# Mutations in a minibinder against CheW

The target is the bacterial chemotaxis protein CheW: MSVESLELSPSDMLHADTNQYLTFMLNGEEYGVEILRVQGIQGWDTVTPIPSSPNYVLGVMNLRGAIVPIIDLRKRFDMESIEFGPTTVIIVVRVENGDKERTIGMVVDAVSEVYRVDEQAVQAMPDFGGAVRADFIKGLSTVDDKMLILLDIDKLLSIKEVMSTAA

The starting design is a 75-residue minibinder: GEEEVKKIEKIGKLIKENVKDKEIKKEALDIVEIALKFFRGEDKESKDLPEKNSKALFKVLLTKLEYLLELDAKQ

Predicted complex (target, then binder):
């Protein structure tokens, strides 16, 4: 074992754990998704629309041979839409639904950071938020004096009823 | 960039030399190959990605590789 391999990166790159989140901006707030669920980050590009899909399903993209549905996360949360710009990114995530998994792209305002979250300090979402949005949230965390909204992407991106055709 | 490439190459060598489980090794080396193509500029999608996004992706890929190494070590 080489000592130099242990010093290639910051300490968070030397220790695998499931407490790390990739964060992103959406409507001025910072959201997080579990880092092990992230499969890629790419810039916004045009998509192929799907007829008769919900308004938050922008379409599909061909990513390295796979057909990946692309979801407008602002629309999924009933937020005001904005024009996509230079910071707009697609975060490609693995979503699990029982024994099935799917790859889905989420369009967000900008990528932010990678944070380690103390699971013991994660707070539950307050009861009086919108029911649909509360269902999509694993919890709230504070890191470096910022509030992070941690997503449950399996509930948020449940695609059985999102796509117009069989998944 | 050159610094990310050098780090990924070192990690790839360590995976080849130290990972015992054949399936974990294959998955880890596949990630290394994708990462090398990306950071060498051989992936068309990588050429237009802002530096902040590339750094975030680098952290994601390294975290995945470290997870696989830890999983192998537990076996």
């Amino acid at each position: 074992m080489s000592v130099e391999s242990l010093e290639l990166s910051p300490s968070d790159m030397l220790h695998a754990d499931t407490n790390q989140y990739l964060t992103f901006m959406l409507n001025g707030e910072e959201y997080g998704v579990e880092i092990l669920r992230v499969q890629g980050i790419q810039g916004w590009d045009t998509v192929t629309p799907i007829p008769s899909s919900p308004n938050y399903v922008l379409g599909v993209m061909n990513l390295r041979g796979a057909i990946v549905p692309i979801i407008d996360l602002r629309k999924r949360f009933d937020m005001e839409s904005i024009e996509f710009g230079p910071t707009t990114v697609i975060i490609v995530v693995r979503v699990e639904n029982g024994d099935k998994e799917r790859t889905i792209g989420m369009v967000v305002d900008a990528v932010s950071e990678v944070y380690r979250v103390d699971e013991q300090a994660v707070q539950a979402m307050p009861d009086f938020g919108g029911a649909v949005r509360a269902d999509f949230i694993k919890g709230l965390s504070t890191v470096d004096d910022k509030m992070l909204i941690l997503l449950d992407i399996d509930k948020l991106l449940s695609i059985k009823e999102v796509m117009s055709t069989a998944a | 960039g050159e610094e990310e490439v050098k780090k990924i190459e070192k990690i790839g060598k360590l995976i080849k030399e130290n990972v015992k489980d054949k399936e974990i090794k294959k998955e880890a080396l596949d990630i290394v190959e994708i990462a090398l193509k990306f950071f060498r500029g051989e992936d068309k999608e990588s050429k237009d990605l802002p530096e902040k996004n590339s750094k975030a992706l680098f952290k994601v890929l390294l975290t995945k590789l470290e997870y696989l190494l830890e999983l192998d070590a537990k076996q």

The binder's fourth helix lies across target strands bearing V38, I41 and V111 to V114, and reaches the helical residues I35, L36 and M13. All structures and binding effects here are computed, so however reasonable they look, none is a measurement. Each round mutates the working design, the best so far, and is compared with it.

1. Judge the A56I variant: does predicted binding drop? No, it climbs sharply. In helix 4, alanine only grazes target L22, I41 and V111, whereas isoleucine settles against V111. The binder shifts, losing K52's contact with target S112 and K64's hydrogen bond to the target L36 backbone, but better filling of a hydrophobic patch probably outweighs this. A56I is kept.

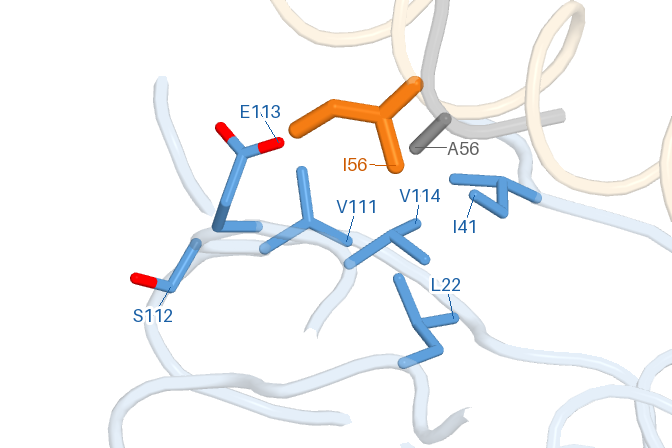
A56I, old side chain gray and new orange, with target residues including L22, I41 and V111 in blue. Throughout, dashed lines are the polar contacts of just the one model drawn; the text goes by what most predictions agree on, which may be fewer bonds.

2. How would you describe the impact of K74N on modelled binding? Negligible, most likely. Neither residue, near the end of helix 4, makes lasting contact with the target. The pose moves and binder E66 meets target A16, to no evident benefit. K74 stays.

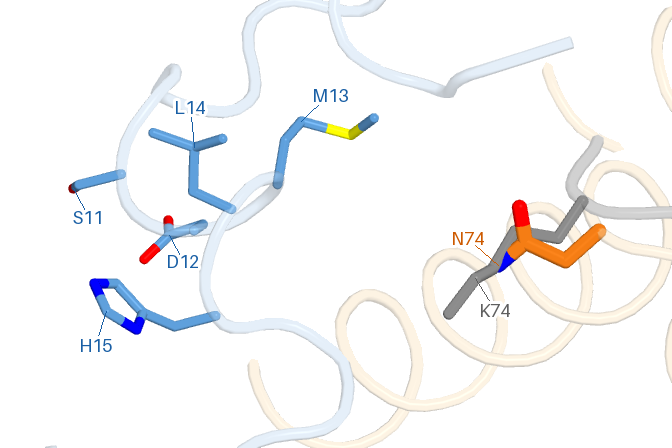
K74N with target residues S11 to H15.

3. Is the Y67D variant expected to hold the target as well as before? No, far less well. This helix 4 tyrosine rests on target T18 and L36, and with aspartate the binder cannot be placed reliably. A short, charged side chain is probably a poor substitute for a broad ring beside leucine. Y67 stays.

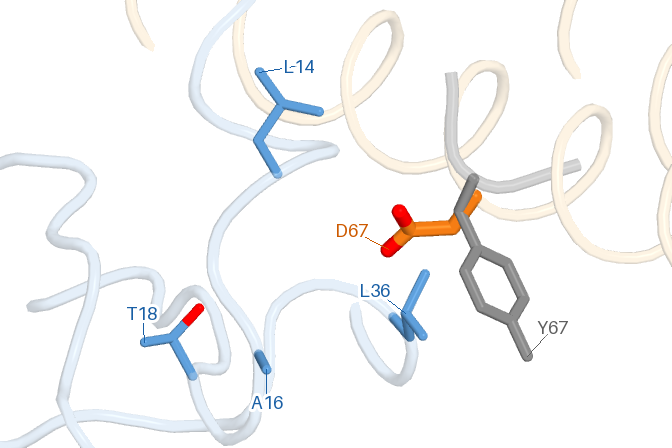
Y67D with target L14, A16, T18 and L36.

4. Your budget covers only variants that improve predicted binding. Does V60I+Y67I qualify? It doesn't; binding falls steeply in the model. On helix 4, V60 nestles against target I35 and V38 while Y67 covers T18 and L36. The variant has no dependable pose, and this round alone cannot divide the blame. Both mutations are dropped.

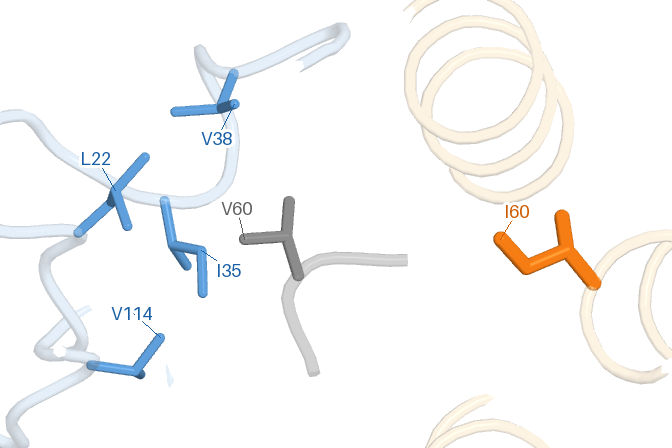
V60I, laid onto the earlier pose, with target L22, I35, V38 and V114.

5. How does L14Y+E45P affect the computed favourability of binding? It goes up. In helix 1, L14 has no steady partner, but tyrosine reaches target M1. In helix 3, proline trades glutamate's hydrogen bond to target Q42 for a faint touch. As the binder shifts, its L49 meets target I41 and its E70 meets A16. Added packing may explain the gain, though neither mutation can claim it alone. Both are kept.

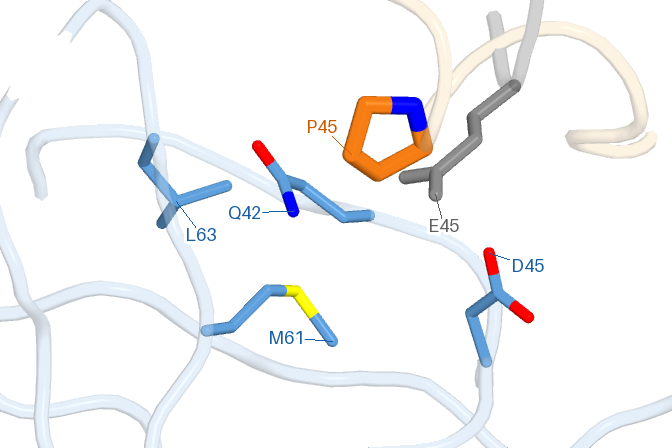
Binder E45P with target Q42, D45, M61 and L63.

6. Consider K64S+E70T: does modelled binding weaken? Yes, greatly. In helix 4, K64 leans on target L36 and hydrogen-bonds to the V38 backbone, while E70 lies against target L14 and A16. The variant finds no convincing pose, perhaps because the shorter side chains cannot span those gaps. Either mutation could be responsible, and neither is kept.

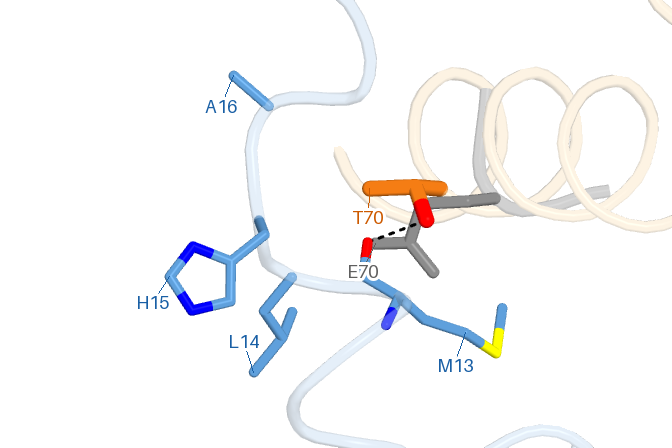
E70T with target M13, L14, H15 and A16.

7. What impact does V60F+E66L have on predicted binding? Strongly negative, most likely. On helix 4, V60 sits against target I35 and V38, whereas E66 only brushes L8 and M13. No reliable pose remains. Crowding by phenylalanine is a reasonable suspicion, though the pair cannot establish it. The working design is unchanged.

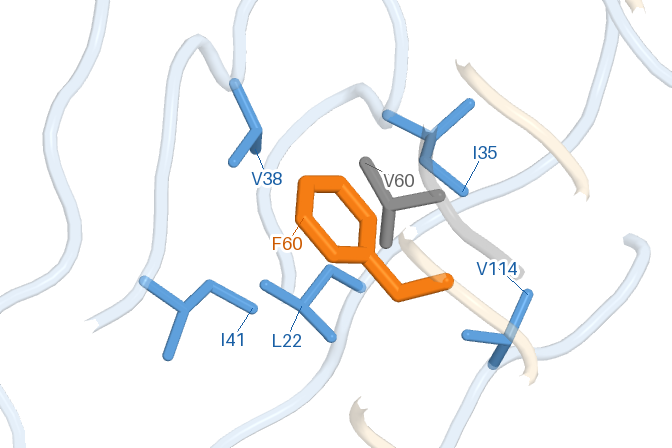
V60F with target L22, I35, V38, I41 and V114.

8. Does the I11N+D43E variant hold on as well in the model? No, less well. Position 11 in helix 1 has no steady target contact either way, and loop residue 43 keeps its salt bridge to target R64. The binder shifts, so that its K52 hydrogen-bonds to the target S112 backbone and its L49 leaves target I41. The mutated residues' own contacts do not explain the loss. Neither mutation is kept.

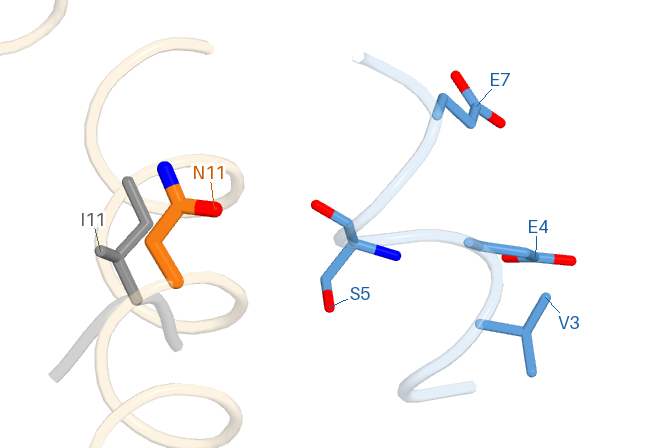
I11N with target V3, E4, S5 and E7.

9. What does L61E do to the computed favourability of binding? It lowers it greatly. L61, in helix 4, merely skims target Q39, yet the variant has no trustworthy pose. So light a contact hardly explains this; the new charge may instead disturb the binder's own hydrophobic packing. L61 stays.

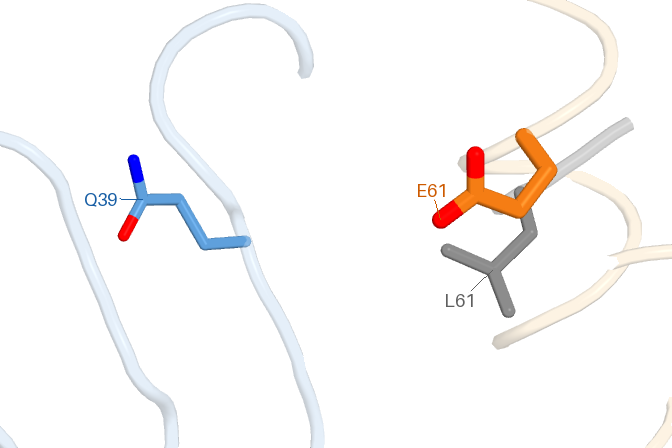
L61E with target Q39.

10. Judge P45N+L69I: does predicted binding fall? No, it rises. Where proline grazes target Q42, the helix 3 asparagine rests against it and hydrogen-bonds to the backbone of I41 and G43, as suits an amide beside a strand. In helix 4, I69 reaches target M13, while L69 has no steady partner. Binder D43 loses its salt bridge to target R64, and binder L49 and E70 leave target Q42 and A16, respectively. Either mutation may drive the gain, and both are kept.

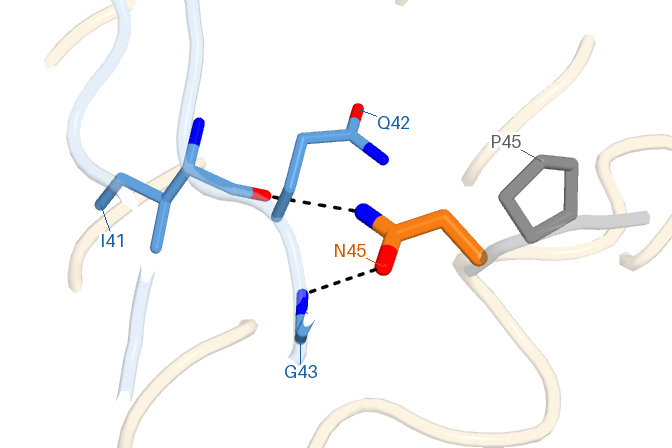
P45N, with the old binder laid onto the new pose, beside target I41, Q42 and G43.

11. Is Y67K expected to grip the target as well as the working design does? No, it holds less well. Lysine keeps the contact with target L36 but loses T18, although binder K64 now also lies against L36. Its long hydrocarbon stem may replace only part of the ring's surface. Y67 stays.

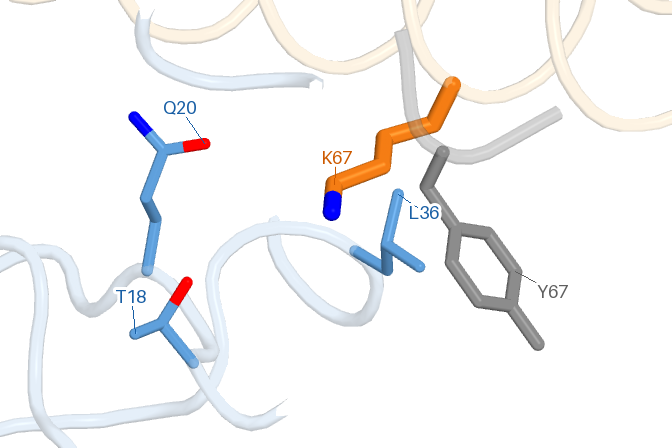
Y67K with target T18, Q20 and L36.

12. If only gains in predicted binding earn a place, does V60L qualify? It doesn't; the predicted loss is large. Leucine retains target I35 and V38 and adds G40, so lost contacts are not the explanation. The space may be too tight to take a larger residue comfortably. V60 stays.

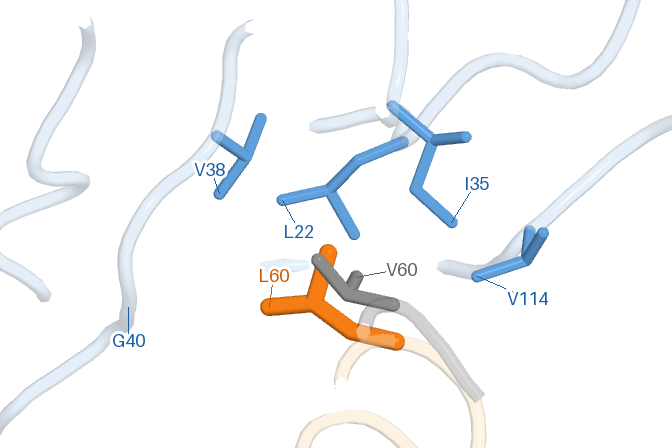
V60L with target L22, I35, V38, G40 and V114.

13. How does E66K affect the computed favourability of binding? It is essentially unaffected. Lysine keeps target M13, adds L8 and forms a salt bridge with D12, while binder Y14 meets target L6. Salt bridges open to water often add little, which may apply here. E66K is not kept.

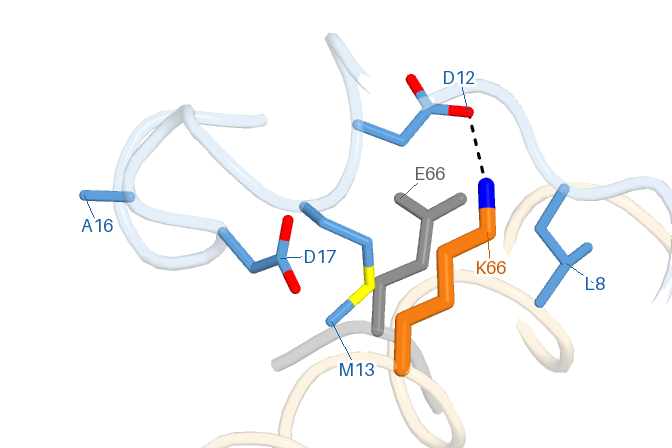
E66K with target L8, D12, M13, A16 and D17.

14. Assess Y67I alone: does modelled binding drop? Yes, sharply. Without tyrosine on target T18 and L36, no credible pose emerges. Hydrophobicity seems insufficient without reach, and this mutation could account for round 4 even without V60I. Y67 stays.

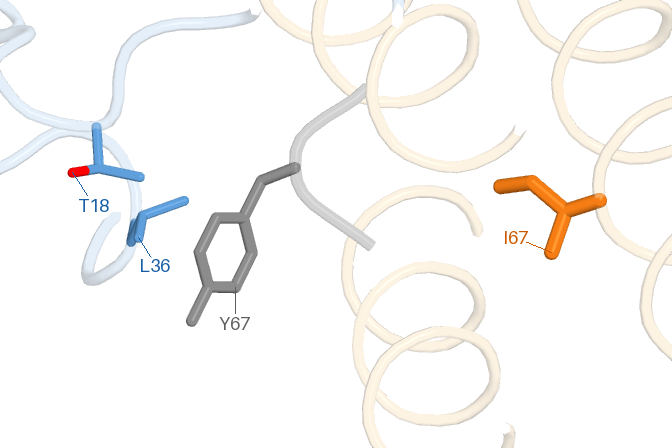
Y67I, laid onto the earlier pose, with target T18 and L36.

15. How would you describe the effect of K10A+E66I on predicted binding? Negligible, most likely. In helix 1, K10 brushes target E4, L6 and L8, and alanine only L6. I66 trades packing against target M13 for light touches on D12, M13, L14 and A16. Binder K7 gains a salt bridge to target D12, and binder Y14 and L62 meet target V3 and D12, respectively, with no net benefit. Neither mutation is kept.

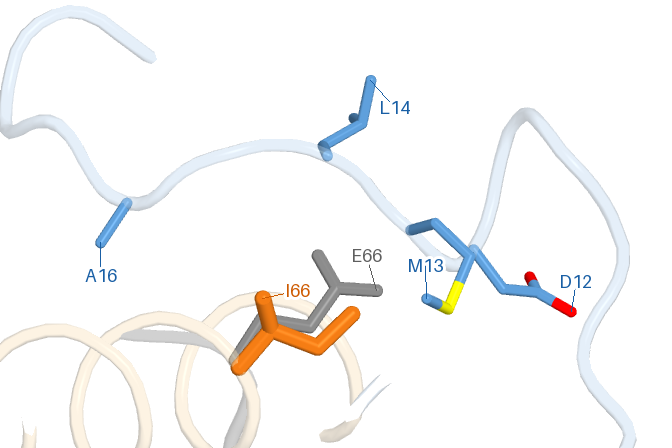
E66I with target D12, M13, L14 and A16.

16. With V60F alone, is the binder predicted to hold on as well as before? No, far less well. Valine fits against target I35 and V38, while phenylalanine leaves the binder without a reliable placement. Together with V60L, this suggests a size limit. V60 stays.

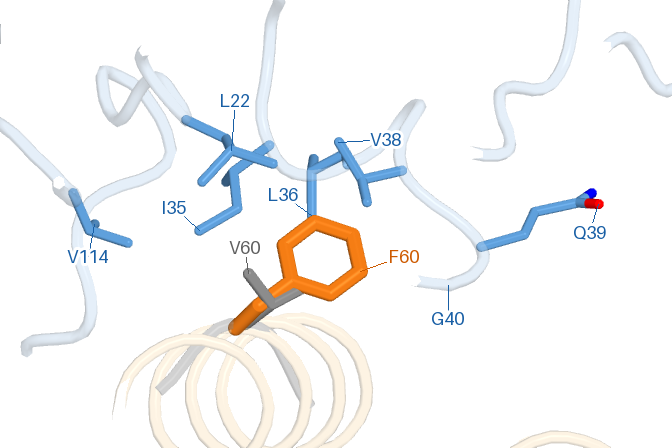
V60F, laid onto the earlier pose, with target residues including L22, I35 and V38.

17. You can fund only variants with better predicted binding. Does N53A qualify? It does; binding goes up in the model. The helix 4 asparagine presses against target V111, whereas alanine lightly touches I41, V89 and V111. Binder L49 regains target Q42 and binder I56 reaches target E113, although binder D48 nears the like-charged target D45. Removing a polar amide from a hydrophobic patch may let its neighbours settle. N53A is kept.

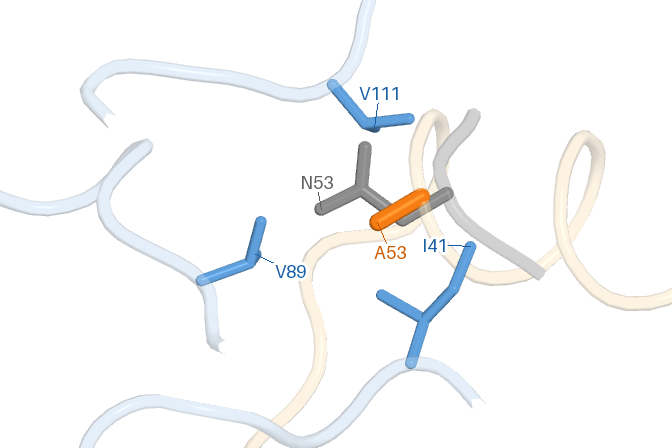
N53A with target I41, V89 and V111.

The best design overall carries L14Y+E45N+N53A+A56I+L69I and is predicted to bind far better than the start: GEEEVKKIEKIGKYIKENVKDKEIKKEALDIVEIALKFFRGEDKNSKDLPEKASKILFKVLLTKLEYLIELDAKQ

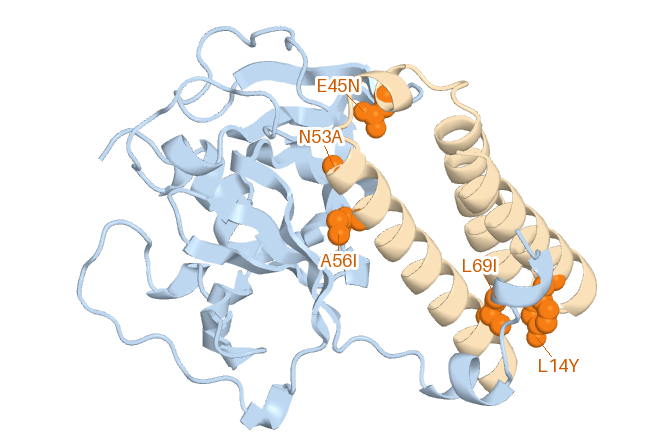
The final complex, with CheW pale blue, the binder pale orange and side chains that differ from the start as orange spheres.

The predictions favour a binder whose fourth helix matches CheW's hydrophobic surface in side-chain size: small alanine at 53 and larger isoleucine at 56 near target I41 and V111, valine at 60 against target L22, I35 and V38, and tyrosine at 67 over target T18 and L36. They also favour binder N45 and K64, which hydrogen-bond to the target's strand backbone, along with Y14, I69 and E70, though the evidence for all of these comes from paired mutations.

They disfavour leucine or phenylalanine at binder position 60, aspartate, isoleucine or lysine at 67, and glutamate in place of L61. Binder positions 10, 66 and 74 appear more tolerant, and extra contacts alone do not ensure stronger predicted binding.